The binder covered a largely hydrophobic surface of the target, formed by helices and the proline-containing loop that follows them. The target was a Ralstonia protein annotated as containing an H-NS-like DNA-binding C-terminal domain, and the binder was a helical minibinder of 92 residues. All structures and binding outcomes here were computed, and none was measured in an assay.

Target sequence: MFLSRTVLRQTRQAYDTHDMKEGQQPDPGREAAIDWIQEQMETYGLTVEDLQALGCFDAPPKPAAPVYMNAAGQVWDGTGVMPDWLQRAVNAGQSIEHFRVN

Starting binder: SSYLEEALSLIARIAAEDPQIEGFYRPIARVYEKAEAAGSEEEIREKLSPAERFLLPILKRLAGVAAEEGLSEEEKLRRIRDFFRTLIDELQ

Modelled complex:
């Protein structure tokens, strides 16, 4: 596995350098970063599966739904028809963001 | 604040725009919290898995970018983004 991965990486790296056409120059910092990353993975005995187990490739969590609340403790999650209490406040000129608690 | 915290802040801003980098931000932030809670290197080793121990050197390297004299915030962001792009490419 490591030998196949190393060969593919070297081949891809050469092709990537060949494809840099618009005046972008090779970045010595990138090559140093590659060497450093490989050294760290060998030092810690790391595999991609270990990083997967940490969640490094997981989809990002969904943002929390907004919560709007009035002084009486009535709530709205921002979906569907606007509640009467909020509609009345908006009709009176208040921003709905005034009621957002999160 | 420390350069480690500055680096985390910069990573968080990049992660807000890049889901692949966001995937690394969450575990890195968790590792930082564990390392800050530890009183010694030995306690850190006991609290961190081998994979988590790898993430701490990454944060320290990027704190070095945050600490470098003469870099604008934009250049710090670019270098941190480039590092994560390189890391992700090497893992695929």
């Amino acid at each position: 596995m490591f030998l196949s991965r190393t060969v593919l990486r070297q081949t891809r790296q050469a092709y990537d350098t060949h494809d840099m056409k618009e005046g972008q120059q090779p970045d010595p910092g990138r090559e140093a970063a590659i060497d450093w990353i490989q050294e760290q993975m060998e030092t810690y005995g790391l595999t991609v599966e270990d990083l997967q187990a940490l969640g490094c490739f997981d989809a990002p969590p969904k943002p929390a739904a907004p919560v709007y609340m009035n002084a009486a403790g009535q709530v709205w999650d921002g979906t569907g028809v606007m509640p009467d209490w909020l509609q009345r406040a908006v009709n009176a000129g208040q921003s709905i963001e005034h009621f957002r608690v999160n | 604040s420390s350069y480690l915290e500055e680096a985390l802040s910069l990573i968080a801003r990049i992660a807000a725009e890049d889901p692949q980098i966001e995937g690394f931000y969450r575990p890195i932030a968790r590792v930082y919290e564990k390392a800050e809670a530890a009183g010694s290197e030995e306690e850190i080793r006991e609290k961190l898995s081998p994979a988590e121990r790898f993430l701490l050197p990454i944060l320290k390297r990027l704190a070095g970018v945050a600490a470098e004299e003469g870099l604008s915030e934009e250049e710090k962001l670019r270098r941190i983004r480039d590092f994560f792009r390189t890391l992700i490419d090497e893992l695929q």

At the start, the binder's helix 2 lay along the target's loop, helix 4 set F54 among the target's Q40, M41, Y44, L46 and L51, and helix 5 ran beside the target's R30, I34, W36 and I37. Each variant was compared with the baseline, the best design up to that point.

The first mutation, F to W at position 24 in helix 2, was predicted to bind far better. Phenylalanine had rested against the target's C56 and F57, and tryptophan kept both contacts. Its larger ring probably covered this hydrophobic patch more fully. The variant became the baseline.

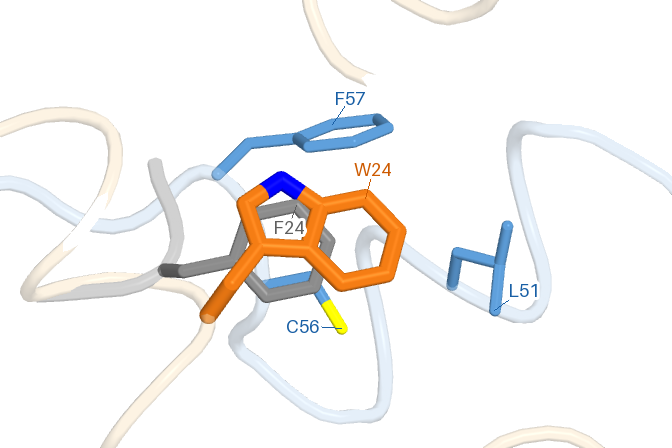
F to W at position 24 beside the target's L51, C56 and F57, with the old side chain gray, the new one orange and target residues blue. The close-ups each come from a single predicted structure, whose polar contacts are dashed; the description keeps to bonds found in a majority of the models.

Three mutations came together next, L to M at position 4, K to A at 34 and E to L at 90, and the variant ranked higher. Binder positions 4 and 34 had no lasting target contact before or after. In helix 5, E90 had touched the target's I34 and hydrogen-bonded to Q38, whereas leucine lay against I34 and I37. The binder's W24 also reached the target's L51. Leucine plausibly suited the isoleucines, though no mutation was isolated. All three were carried forward.

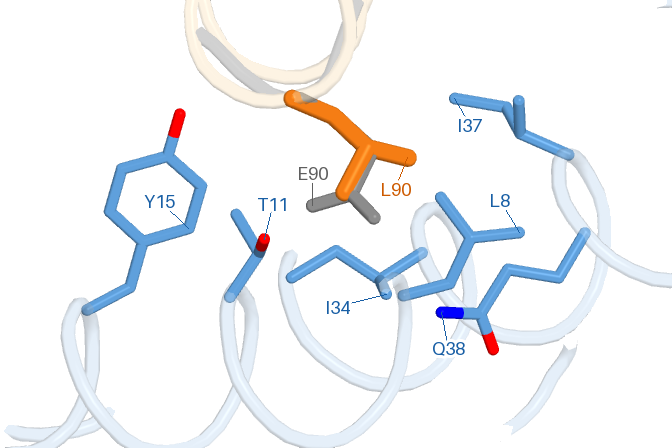
E to L at position 90 near the target's I34, I37 and Q38, with the old binder laid onto the new pose.

With D to E at position 89 in helix 5, the modelled interaction got weaker. Both acids formed a salt bridge with the target's R30, but only aspartate also touched Y15. The shorter side chain may have fitted this spot more neatly, and it stayed.

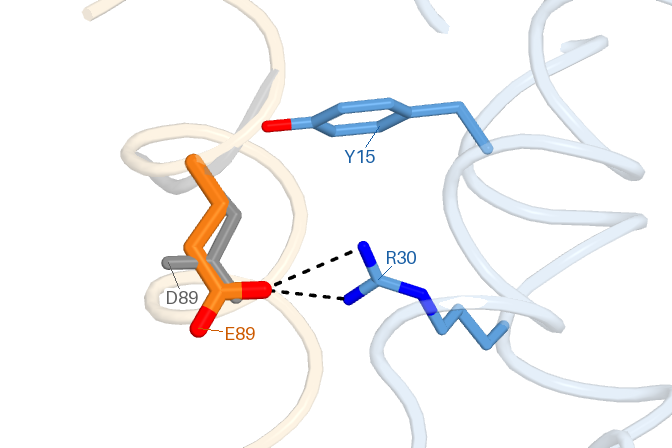
D to E at position 89, with the target's Y15 and R30.

Changing E to R at position 46 left predicted binding about the same. Neither side chain at this helix 3 site held a contact with the target, which probably explained why reversing the charge mattered so little. The baseline stood.

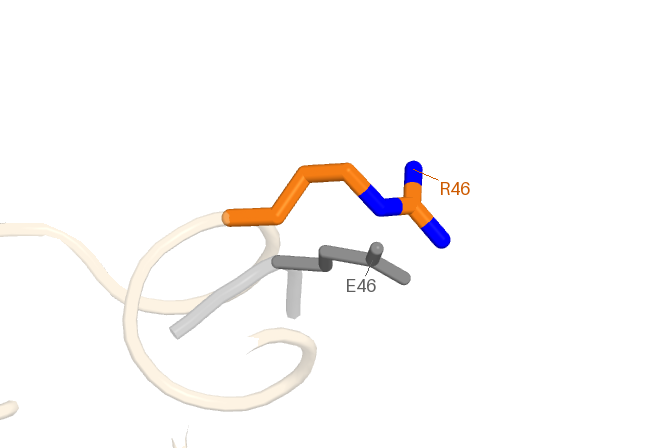
E to R at position 46, with no target residue close enough to be drawn.

The variant with R to H at position 85 ranked lower and was dropped. Both residues, in helix 5, only grazed the target's R30, so the contacts did not explain the loss.

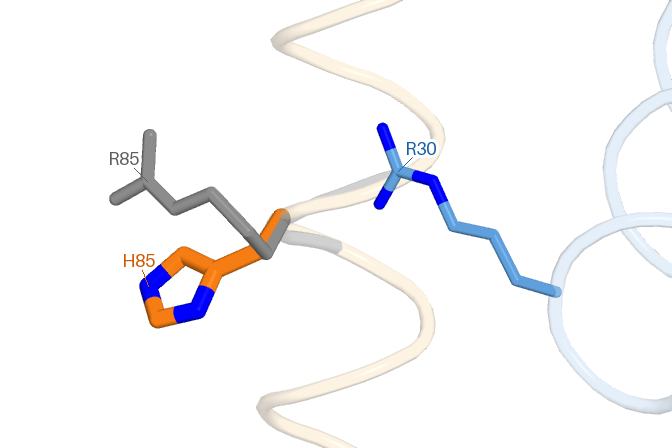
R to H at position 85, near the target's R30.

In helix 4, R to F at position 61 was predicted to bind worse. Arginine had lain against the target's W36, and phenylalanine kept that contact while adding L8. A positive charge can interact favorably with a tryptophan ring, and losing it may have outweighed the added contact. Arginine remained.

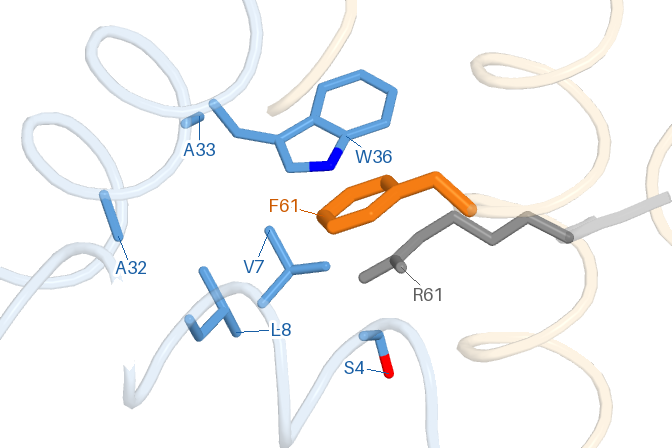
R to F at position 61, with target residues including L8 and W36.

P to H at position 50 made the modelled interaction much weaker. This helix 4 proline had only brushed the target's Y44 and L46, while histidine hydrogen-bonded to the backbone of Y44 and G45. New hydrogen bonds thus did not guarantee a better prediction, and the contacts left the drop unexplained.

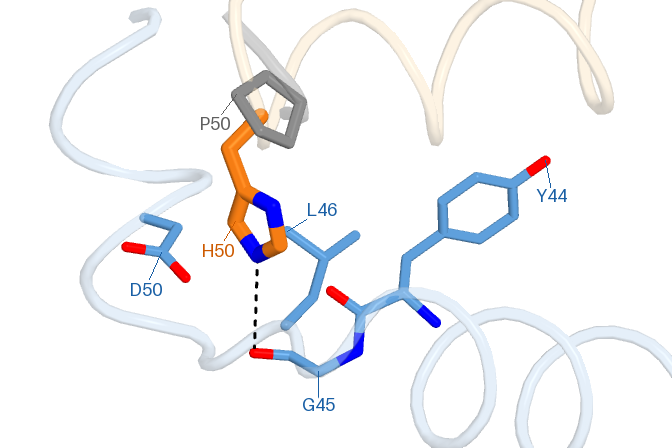
P to H at position 50, with the target's Y44, G45, L46 and D50.

Replacing R with Y at position 26 in helix 2 ranked far lower. Arginine had hydrogen-bonded to the backbone of the target's A59 and leaned on P61, whereas tyrosine touched only P60. A looser hold on the loop may have mattered in this baseline, which was retained.

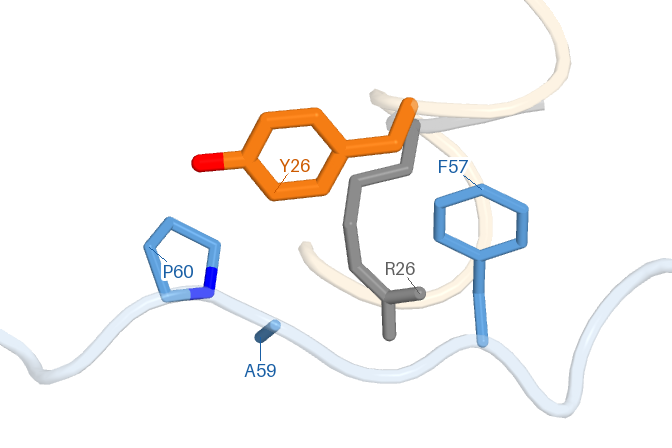
R to Y at position 26 near the target's F57, A59 and P60, with the old binder laid onto the new pose.

At the same site, R to H at position 26 was predicted to bind far worse. The shorter histidine lost the links to the target's A59 and P61 and found no lasting replacement. This again suggested that arginine's reach was useful, at least in this version of the binder.

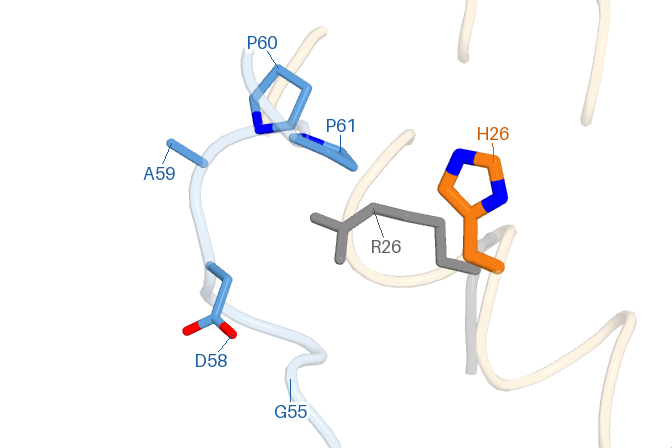
R to H at position 26, beside the target's A59, P60 and P61.

A variant combining W to F at position 24, A to K at 34 and K to D at 60 ranked far lower. Phenylalanine kept the target's C56 and F57 but lost L51, while binder positions 34 and 60 stayed out of steady contact. The result agreed with the earlier gain from tryptophan, although the other mutations could have contributed. None was kept.

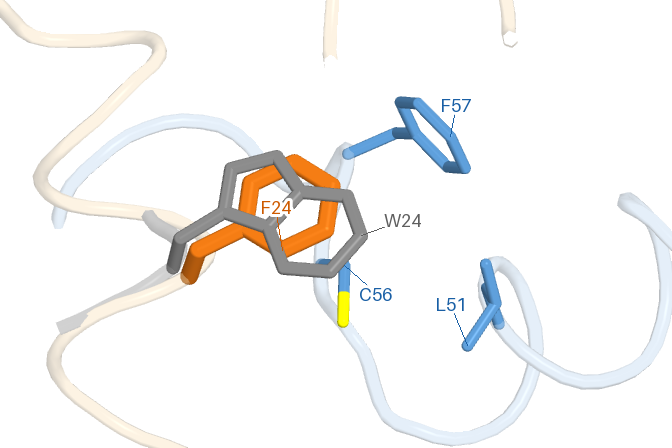
W to F at position 24, with the target's L51, C56 and F57.

With P to I at position 50, the modelled interaction became much weaker. Isoleucine settled against the target's Y44, which proline had only skimmed along with L46. As with histidine, closer contact did not account for the loss, and proline stayed.

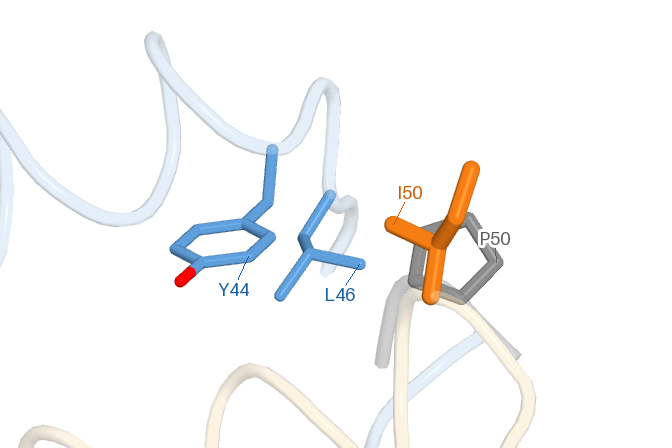
P to I at position 50, near the target's Y44 and L46.

P to A at position 57, within helix 4, was predicted to bind better. Proline had touched the target's W36 and Y44, and alanine kept only W36. However, the binder's P50 now rested on the target's Y44, and the binder's L55 reached the target's C56. Proline disrupts helical hydrogen bonding, so alanine may have let the helix seat more comfortably. This became the baseline.

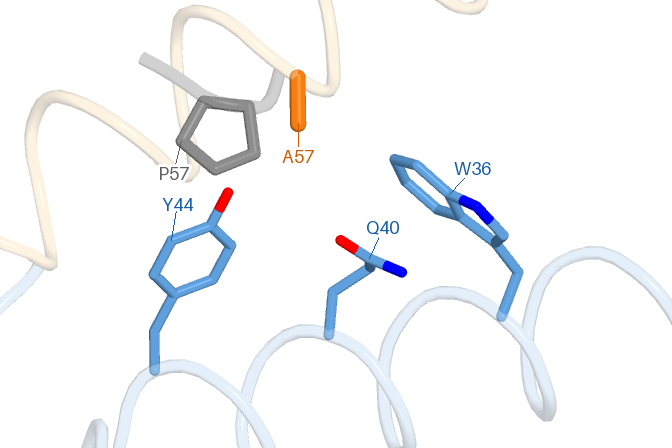
P to A at position 57, with the target's W36, Q40 and Y44.

Together, R to L at position 26, A to E at 51 and A to I at 57 ranked far lower. Leucine lost arginine's loop contacts, and isoleucine touched the target's W36 as alanine had. Glutamate kept alanine's contact with the target's L54 but brought a negative charge close to D50. The binder shifted, separating its P19 from the target's P60 and its W24 from the target's L51. Charge repulsion was a plausible cause, but it was not isolated. The variant was discarded.

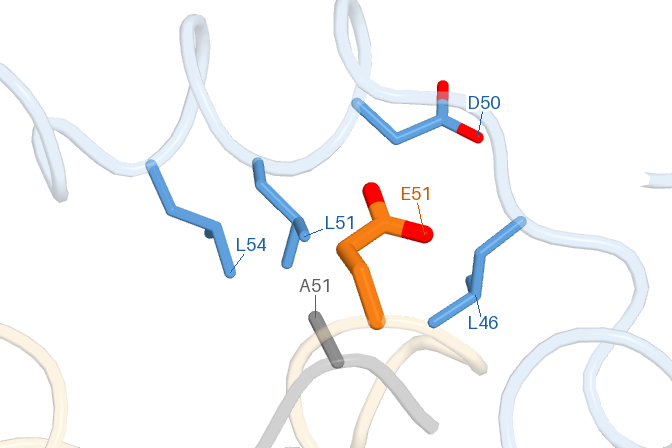
A to E at position 51, with the target's L46, D50, L51 and L54.

R to H at position 26, now tried in the baseline carrying A57, ranked about the same and was not adopted. Histidine again gave up the target's A59 and P61. The same lost contacts had accompanied a large drop before, so their value apparently depended on the rest of the binder. Perhaps a better seated helix 4 made them less necessary.

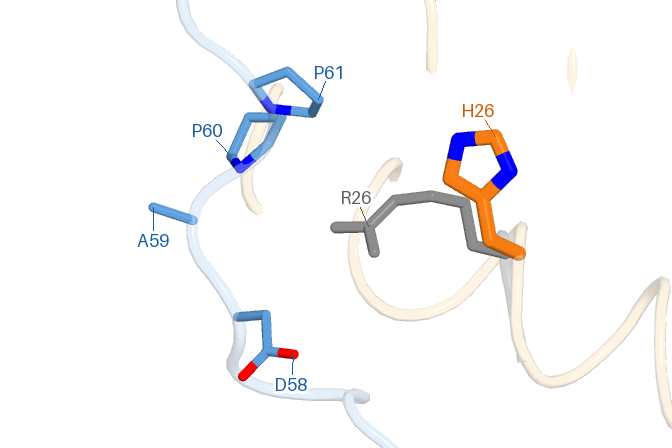
R to H at position 26, with the target's D58, A59, P60 and P61.

P to W at position 50 left the modelled interaction essentially unchanged. Tryptophan lay against the target's Y44 as proline had, while the binder's R53 lost touch with that tyrosine. Bulk alone therefore seemed a poor explanation for the earlier losses here, though the baseline had changed since then. Proline was retained.

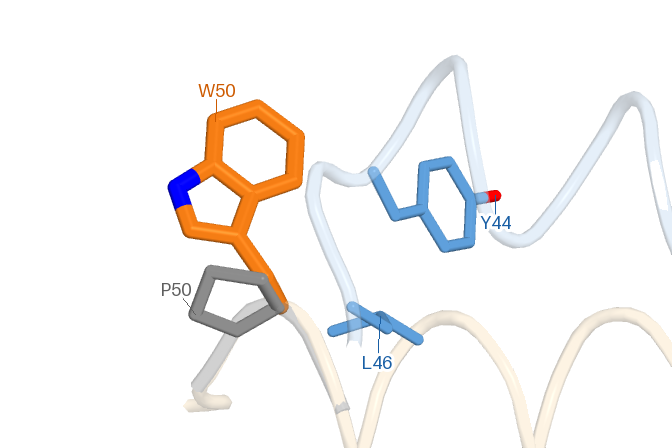
P to W at position 50, beside the target's Y44 and L46.

The variant with L to F at position 90 was predicted to bind about equally well. Phenylalanine kept leucine's contacts with the target's I34 and I37 and added Q38. Either hydrophobic side chain apparently served the isoleucines, and leucine stayed.

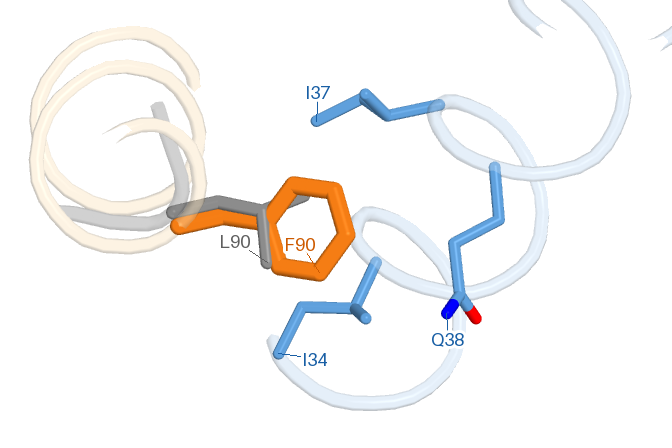
L to F at position 90, with the target's I34, I37 and Q38.

Exchanging W for Y at position 24 weakened the modelled interaction. Tyrosine held the target's C56 but lost L51 and F57. Like phenylalanine, it offered a smaller ring that probably covered the patch less well, so tryptophan remained.

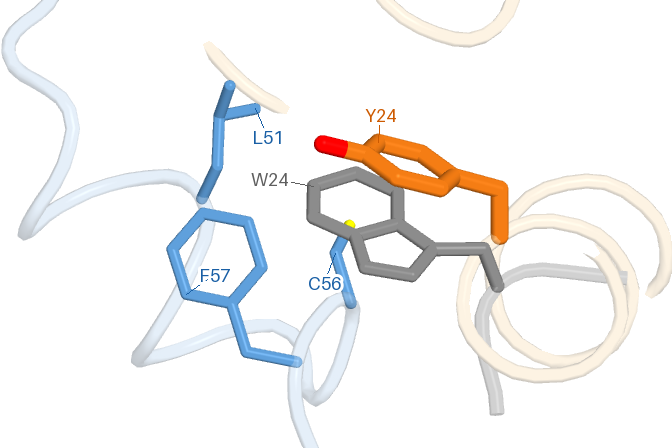
W to Y at position 24, with the target's L51, C56 and F57.

P to A at position 50, E to R at 52 and R to K at 78 together ranked level with the baseline, which was kept. Binder position 50 still touched the target's Y44, position 52 still touched L54, and position 78 still had no lasting contact. This suggested tolerance, although opposing effects could have cancelled.

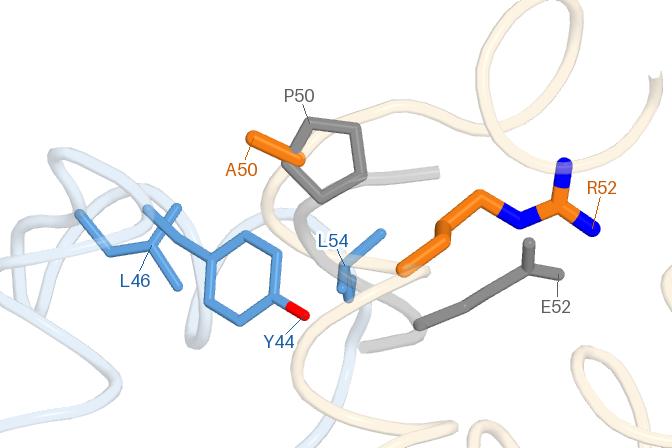
P to A at position 50 and E to R at position 52, with the target's Y44, L46 and L54.

The best design overall carried L to M at position 4, F to W at 24, K to A at 34, P to A at 57 and E to L at 90. It was predicted to bind far better than the starting binder, with a confidently modelled interface.

Final binder: SSYMEEALSLIARIAAEDPQIEGWYRPIARVYEAAEAAGSEEEIREKLSPAERFLLAILKRLAGVAAEEGLSEEEKLRRIRDFFRTLIDLLQ

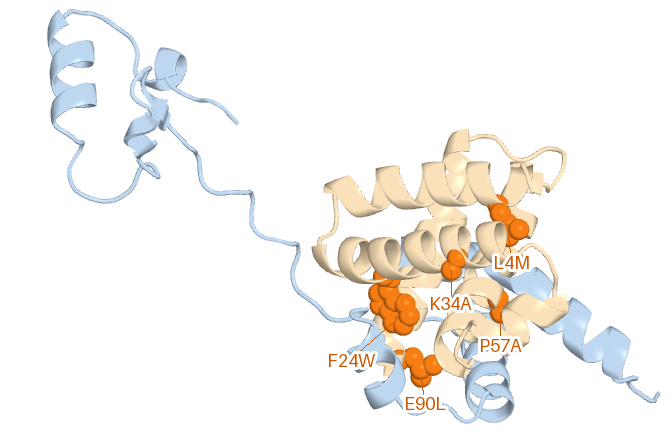
The whole final complex, with the target pale blue, the binder pale orange and side chains that differ from the start as orange spheres.

For this target, the predictions favored broad hydrophobic coverage with a few polar contacts. The clearest preference was tryptophan at binder position 24, spanning the target's L51, C56 and F57. Alanine was preferred to proline at 57, beside the target's W36, and leucine or phenylalanine served at 90, over the target's I34 and I37. The binder's F54, I58, F83, L87 and L91 supplied much of the remaining hydrophobic contact, though they were never varied.

Among the binder's polar residues, the predictions favored aspartate at 89 for the target's R30, arginine at 61 against the target's W36 and, for unclear reasons, arginine over histidine at 85. Arginine at 26 and proline at 50 were the safest choices, although replacements were tolerated once A57 was present. The predictions argued against smaller rings at 24, histidine or isoleucine at 50, tyrosine at 26 and, more tentatively, an acid at 51 facing the target's D50.